User: How can a binder grip a helical surface where small alanines and a few larger nonpolar side chains lie among charged residues? The target is an AMED_5909 family protein from Amycolatopsis, possibly a single domain of it, and the binder is a nanobody.

Target: MEKLADAHDDAERRRPEQTAMPSKWIAFHRANARMYERVADIDRGHHHEALYWADRERRNVDEVEAAATLAVPGKERKEERHG

Starting nanobody: QVQLVESGGGLVQAGGSLRLSCAVSGRISGKYFLGWFRQAPGKEREFVAGILLRIGIIYVADSAKGRFTISRDNAKNSVYLQMDSLKPEDTALYYCAAYRISAGRRSPRGGGPFYWGQGTQVTVSS

Structure prediction before any mutation:
Amino acid sequence: MEKLADAHDDAERRRPEQTAMPSKWIAFHRANARMYERVADIDRGHHHEALYWADRERRNVDEVEAAATLAVPGKERKEERHG
Amino acid sequence: QVQLVESGGGLVQAGGSLRLSCAVSGRISGKYFLGWFRQAPGKEREFVAGILLRIGIIYVADSAKGRFTISRDNAKNSVYLQMDSLKPEDTALYYCAAYRISAGRRSPRGGGPFYWGQGTQVTVSS
Repeated sequence: MEKLADAHDDAERRRPEQTAMPSKWIAFHRANARMYERVADIDRGHHHEALYWADRERRNVDEVEAAATLAVPGKERKEERHG
Repeated sequence: QVQLVESGGGLVQAGGSLRLSCAVSGRISGKYFLGWFRQAPGKEREFVAGILLRIGIIYVADSAKGRFTISRDNAKNSVYLQMDSLKPEDTALYYCAAYRISAGRRSPRGGGPFYWGQGTQVTVSS
């Protein structure tokens, strides 16, 4: 994988089904982050854009992990106000 | 800052379908997890389905997989739960909920409080 455009296409081809387990989504976004980091060193005309996408993929991992803790049954939080 | 209004509940025969809607008011960007929870009499409130708004990833409880679909309409600032192949066991008070995900930081227990709607009743007759 040498070009940013090809990296985007590869990520789209490997995109999990929307209902895939969160662990599969985490692995997907981690792999994308590593791929974009490698592309940043190779596709010099898109270095900063590739780094932006790598960082965005790492942030995706963080959000998927955080949301998984909210999807646990039986836990309830105190409401700040009634809506 | 966030208010949630559910609609679409009602009485339906087993095998039927319902579509629940959750209208979101207030400023809600891609930093929220929005989802549906339900509580049947004598049971704890349980997660049904949710969506991580910024990246669109769907979370679905095992009891709902293959039957319920969560979706989002950004133009209407709304989240929907399409409920197909309904069973009497699905009878419950259904709540829409929003949870703020801390931007760019990891938090194993989440970054902010849950906002809850008042709930909409779903009753499935045999």

Reply: It has to cover the nonpolar patch while leaving nearby charges with partners or water. Structures and binding effects here are all computational predictions that experiments would have to confirm. Numbering runs sequentially along each chain, rather than by an antibody scheme. Swaps are always in the nanobody, and each round is compared with the current lead, initially the starting design.

User: What does Y99F+I101S do in the CDR3 loop?

Reply: It is predicted to impair binding. Y99 lies against target L70 and R77, and I101 against target E63, A66 and A67. The variant cannot be placed reliably. Small, polar serine may leave the alanines uncovered, though the swaps are not separated.

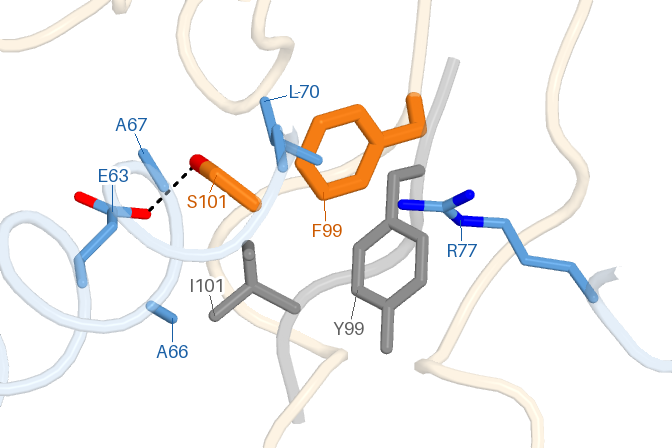
Y99F+I101S near target E63, A66, A67, L70 and R77, with old side chains gray, new ones orange and target residues blue. Throughout, dashed lines are the polar contacts of just the one model drawn; some don't hold up in repeat predictions, and the text doesn't count them.

User: And R54K+R109G?

Reply: Predicted binding is about the same. In CDR2, lysine keeps arginine's hydrogen bond to target N60 and salt bridge to E63. In CDR3, G109 gives up a backbone hydrogen bond to target R77 at no evident net cost.

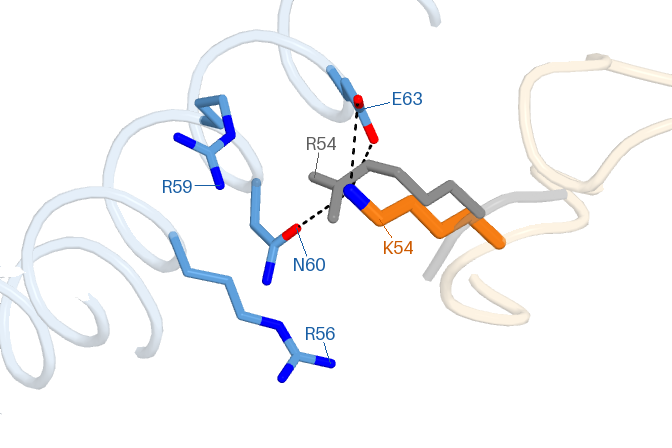
R54K beside target R56, R59, N60 and E63.

User: What about Y99F+R109F?

Reply: The prediction hardly moves. F99 keeps target L70 but leaves R77, while F109 trades the bond to R77 for contact with T69 and L70. Y99F appears tolerable here, which points toward I101S as the earlier problem.

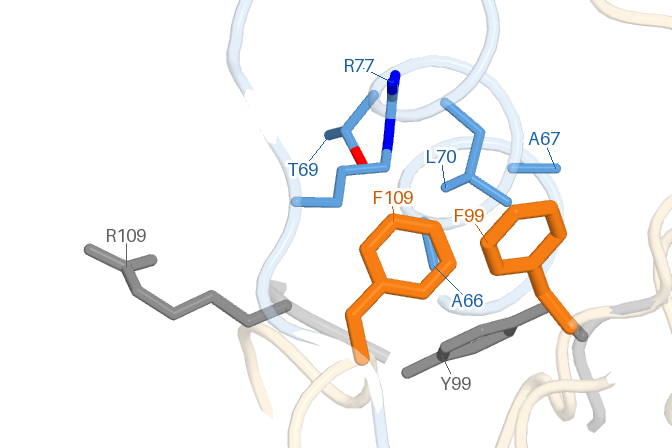
Y99F+R109F near target A66, A67, T69, L70 and R77, with the old binder laid onto the new pose.

User: How does L52F+I58S fare in CDR2?

Reply: It brings a large predicted loss. L52 nestles against target E63, V64 and A67, and I58 against Q18, but the variant has no dependable placement. The ring may crowd the helix, or serine may offer too little surface.

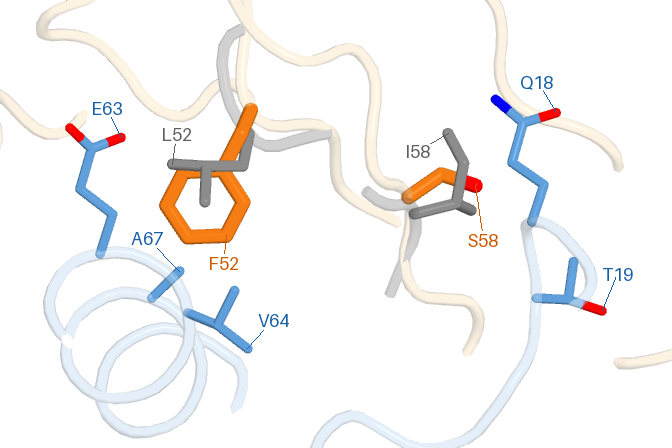
L52F+I58S laid onto the earlier design's pose, near target Q18, T19, E63, V64 and A67.

User: And S107G+G112D in CDR3?

Reply: Predicted binding is essentially unchanged. Neither position holds the target before or after, so the added negative charge finds no lasting partner there.

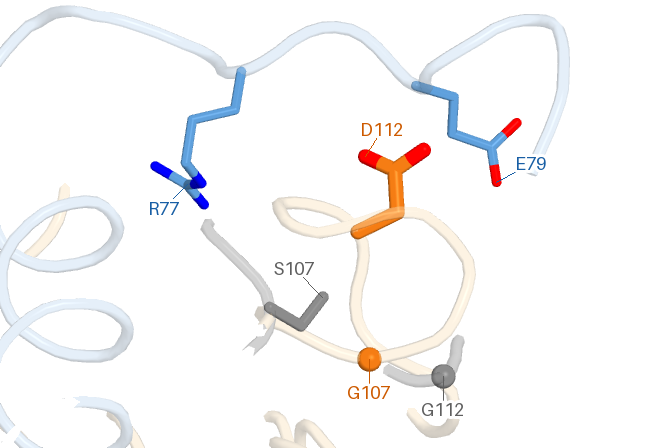
S107G+G112D near target R77 and E79, with the old binder laid onto the new pose.

User: What happens with Y99L+F114D?

Reply: There is no clear predicted change. Both original CDR3 rings touch target L70 and R77. Afterward L99 retains L70, D114 disengages and the nanobody repositions, so neither ring seems essential. The starting design remains the current lead.

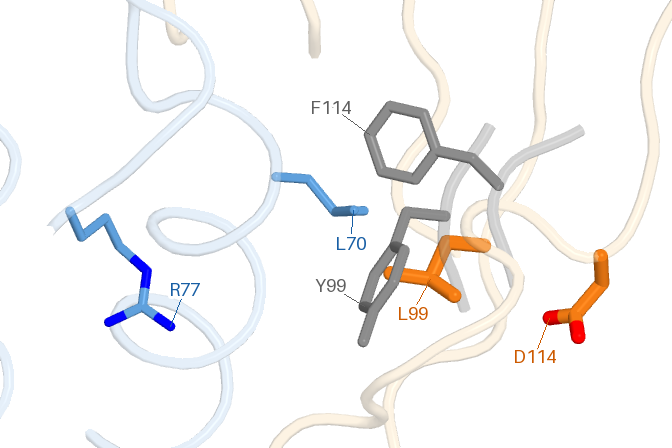
Y99L+F114D beside target L70 and R77.

User: What about K31S+G110I?

Reply: This pair is predicted to improve binding and becomes the current lead. Neither old residue engages the target consistently. Now S31 in CDR1 hydrogen-bonds to target E63, and I110 in CDR3 covers target A66 and L70. Nanobody P108 also reaches target D62. The hydroxyl and the added nonpolar surface could both contribute.

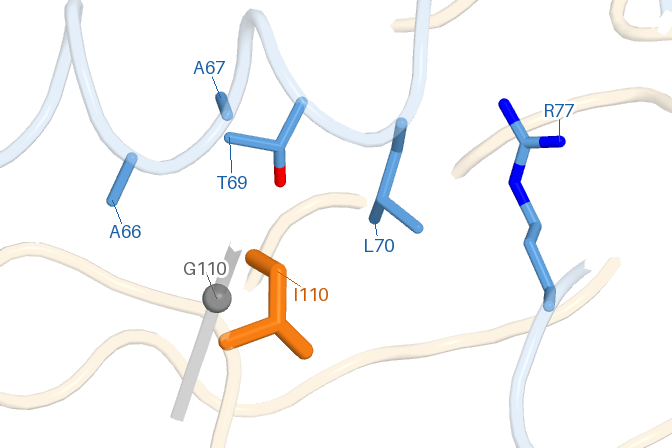
G110I beside target A66, A67, T69, L70 and R77.

User: From there, what does Y59H+R109T do?

Reply: The predicted loss is large. Y59 in CDR2 spans target P22, A67, A68 and A71 and hydrogen-bonds to the V64 backbone. Shorter histidine loses that bond and A71, and the nanobody shifts. R109 only grazes target A66 and T109 drops even that, so the tyrosine swap is the likelier cause.

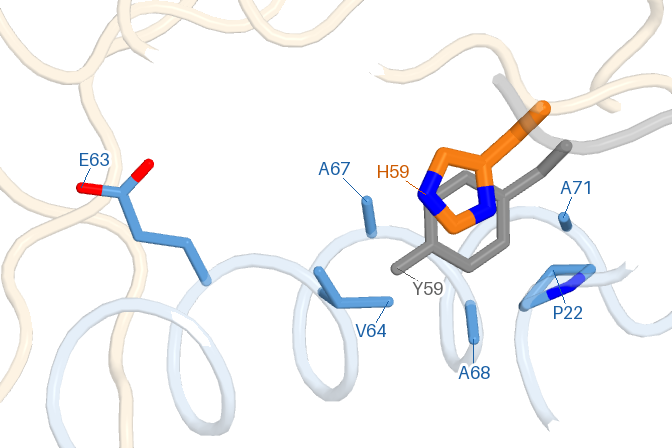
Y59H beside target P22, E63, V64, A67, A68 and A71.

User: And R54M+Y99P?

Reply: It is predicted to impair binding severely, leaving no trustworthy arrangement of the complex. Methionine cannot replace R54's salt bridge to target E63 or its hydrogen bond to N60. Proline, replacing a tyrosine that touches target L70, may distort the base of CDR3. Either could be responsible.

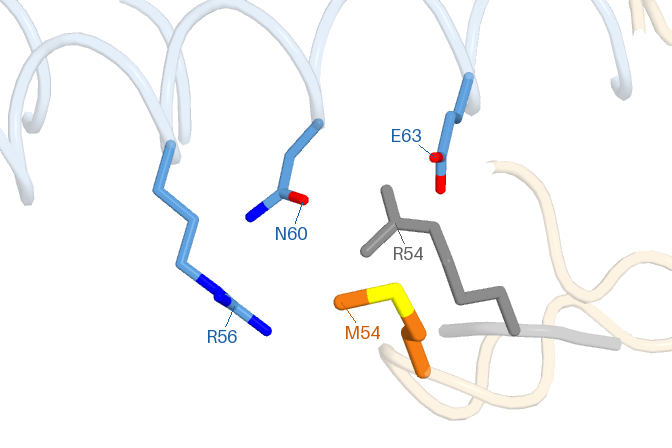
R54M beside target R56, N60 and E63.

User: How about L52Y+I58H?

Reply: A large predicted loss follows. With leucine replaced at target E63, V64 and A67, and isoleucine at Q18, no convincing complex emerges. Both aromatic swaps at 52 fare poorly, suggesting limited room, but each comes with a change at 58.

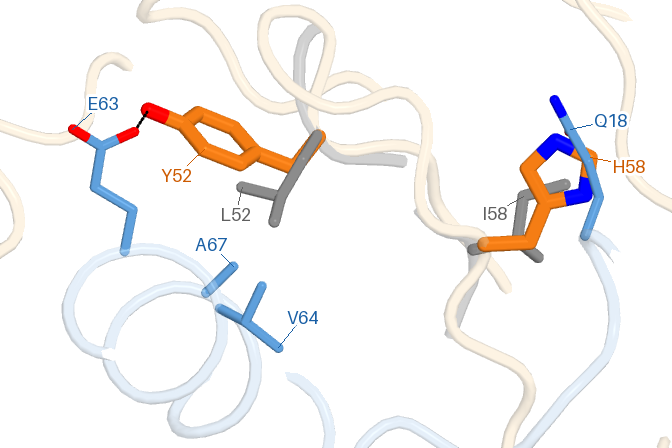
L52Y+I58H near target Q18, E63, V64 and A67.

User: What does Y99N+F114Y give?

Reply: Predicted binding stays roughly level. N99 only brushes target L70, while position 114 moves from target E79 and E80 onto L70, perhaps making up for the departed tyrosine.

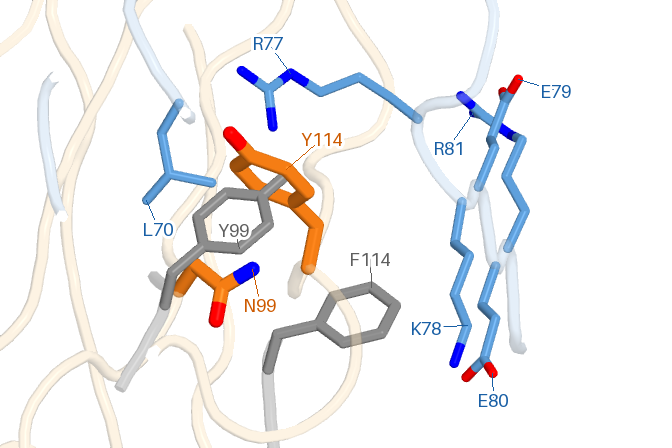
F114Y+Y99N near target L70 and R77 through R81.

User: And Y99R+A103F?

Reply: That is a predicted gain, and both swaps join the current lead. R99 keeps tyrosine's contact with target L70 and adds a salt bridge to E79. F103 in CDR3 lightly meets target R59 and E63, where alanine has no lasting contact. Nanobody F33 also gains target A71. Arginine's long stem and charged tip may suit this mixed border, but its share is unresolved.

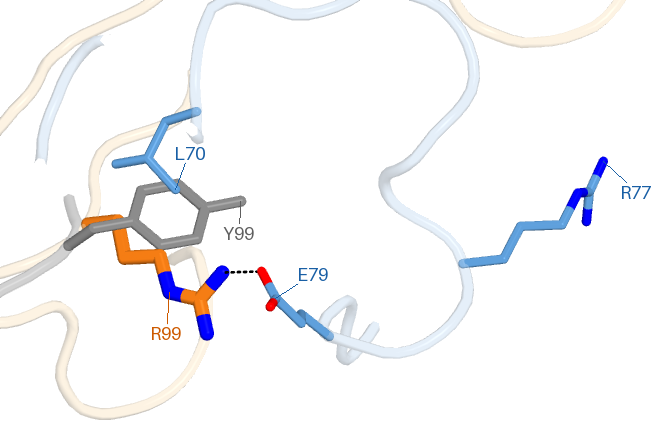
Y99R beside target L70, R77 and E79.

User: What comes of I57V+G104I?

Reply: The pair is predicted to improve binding and is carried forward. In CDR2, I57 touches target W25, whereas smaller V57 meets P22, W25 and V64, perhaps by seating more snugly. Position 104 in CDR3 stays off the target, so any effect is presumably indirect. Nanobody I101 gains target L70, while I110 loses A66.

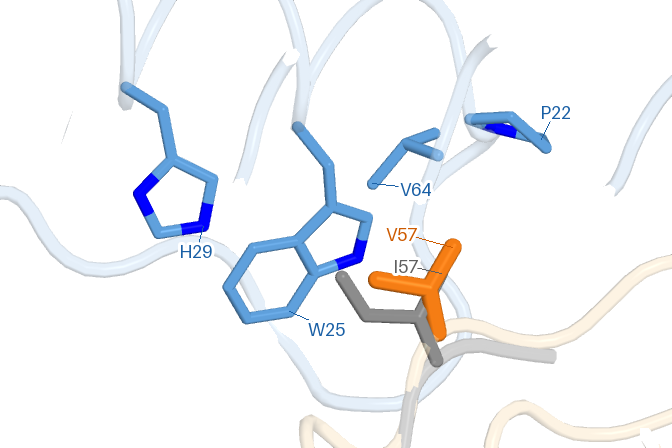
I57V beside target P22, W25, H29 and V64.

User: How does R99L+I101V compare?

Reply: It gives a predicted loss. L99 still touches target L70 and removes a positive charge near R77; the E79 salt bridge is already absent in the current lead. V101 trades target A66, A67 and L70 for E63. Since leucine at 99 was tolerated earlier, the uncovered nonpolar patch is the likelier explanation.

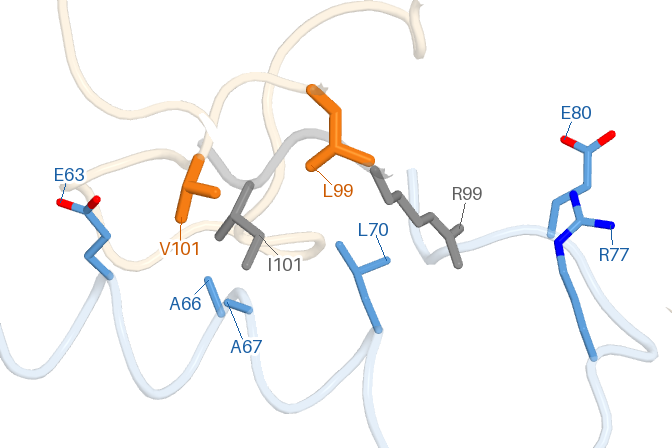
I101V+R99L near target E63, A66, A67, L70, R77 and E80.

User: And I101A+P113V?

Reply: These are predicted to impair binding. Alanine only skims target E63 and A66, probably too short to cover A66, A67 and L70 as isoleucine does. Nanobody I110 also loses L70. V113 in CDR3 gives up merely a faint contact with target G83.

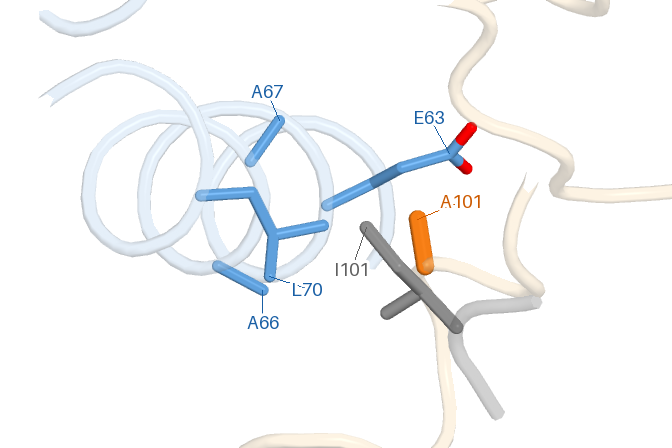
I101A beside target E63, A66, A67 and L70.

User: What about I55L+R100S?

Reply: Predicted binding holds about steady. L55 in CDR2 leans more fully on target N60 and E63 than isoleucine does, and position 100 in CDR3 stays clear of the target. Closer contact alone does not guarantee a gain.

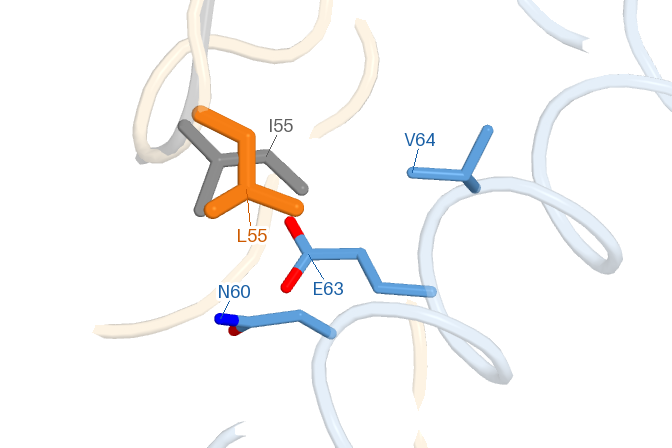
I55L beside target N60, E63 and V64.

User: What does I58L+I101Y do?

Reply: The result is a predicted loss. L58 keeps target Q18 and adds T19. Y101 retains target L70 and hydrogen-bonds to E63, but leaves A66 and A67. The nanobody resettles, its S31 losing the bond to E63 and its Y59 losing target A68 and A71. The bulky ring may force that movement.

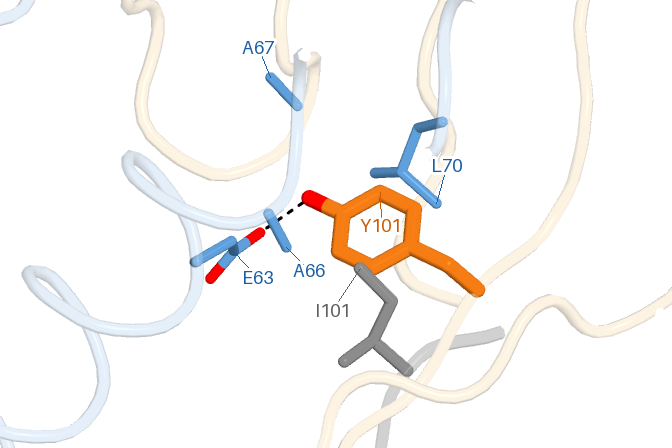
I101Y beside target E63, A66, A67 and L70.

User: And S31R+Y59N?

Reply: This is predicted to impair binding sharply. R31 replaces serine's hydrogen bond to target E63 with a salt bridge. N59 keeps target P22 but loses A67, A68, A71 and the V64 backbone bond. As with histidine, a shorter polar side chain seems unable to do tyrosine's job, though R31 may share the cost.

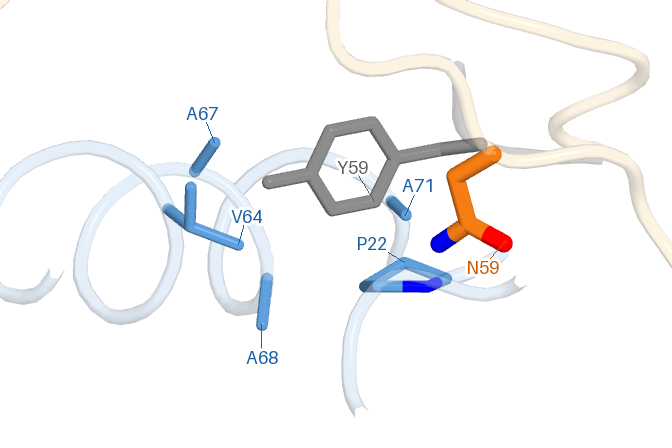
Y59N beside target P22, V64, A67, A68 and A71.

User: How about G56M+P113T?

Reply: No appreciable change is predicted, so the current lead stands. Position 56 in CDR2 hydrogen-bonds to target Q18 through its backbone, which methionine preserves. T113 sheds only proline's faint contact with target G83.

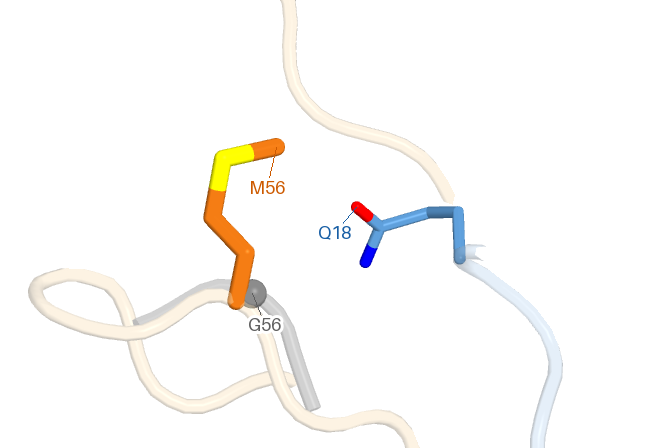
G56M beside target Q18.

User: Which design comes out best overall?

Reply: The one carrying K31S+I57V+Y99R+A103F+G104I+G110I. It shows a large predicted gain over the start, and its interface is modelled with confidence.

Final nanobody: QVQLVESGGGLVQAGGSLRLSCAVSGRISGSYFLGWFRQAPGKEREFVAGILLRIGVIYVADSAKGRFTISRDNAKNSVYLQMDSLKPEDTALYYCAARRISFIRRSPRIGGPFYWGQGTQVTVSS

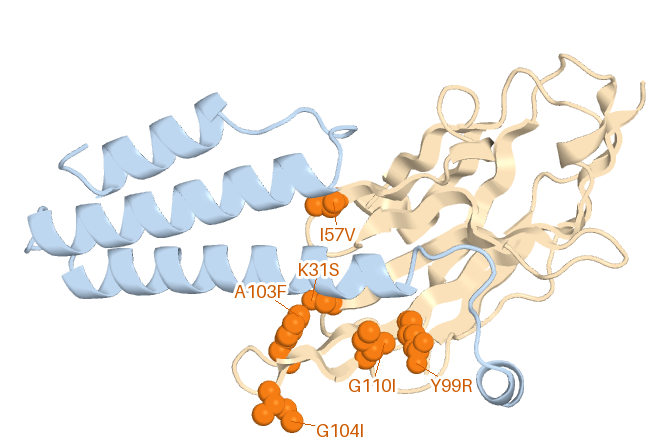
The whole final complex, with the target pale blue, the binder pale orange and side chains that differ from the start as orange spheres.

User: So what does this target want from a binder?

Reply: The predictions favor close nonpolar coverage of the target helix from V64 to A71. On the nanobody, that means tyrosine at 59 to span the alanines and reach the V64 backbone, leucine at 52, and isoleucine at 101 over target A66, A67 and L70. Nanobody F33, F47 and I110 extend this cover, and V57 fits against target P22, W25 and V64.

At the polar edge, they favor partners for target E63: serine at nanobody position 31 and arginine or lysine at 54. Position 99 tolerates several side chains near target L70, with arginine in the best design, while F103 ends up against target D62 and E63. Positions 56, 109 and 114 appear more forgiving.

The predictions argue against shorter polar residues at 59 and against shrinking 101 or giving it tyrosine. They also caution against aromatics at 52 combined with polar residues at 58, and against an uncharged 54 combined with proline at 99. Because every swap comes in a pair, these preferences for individual positions remain inferences.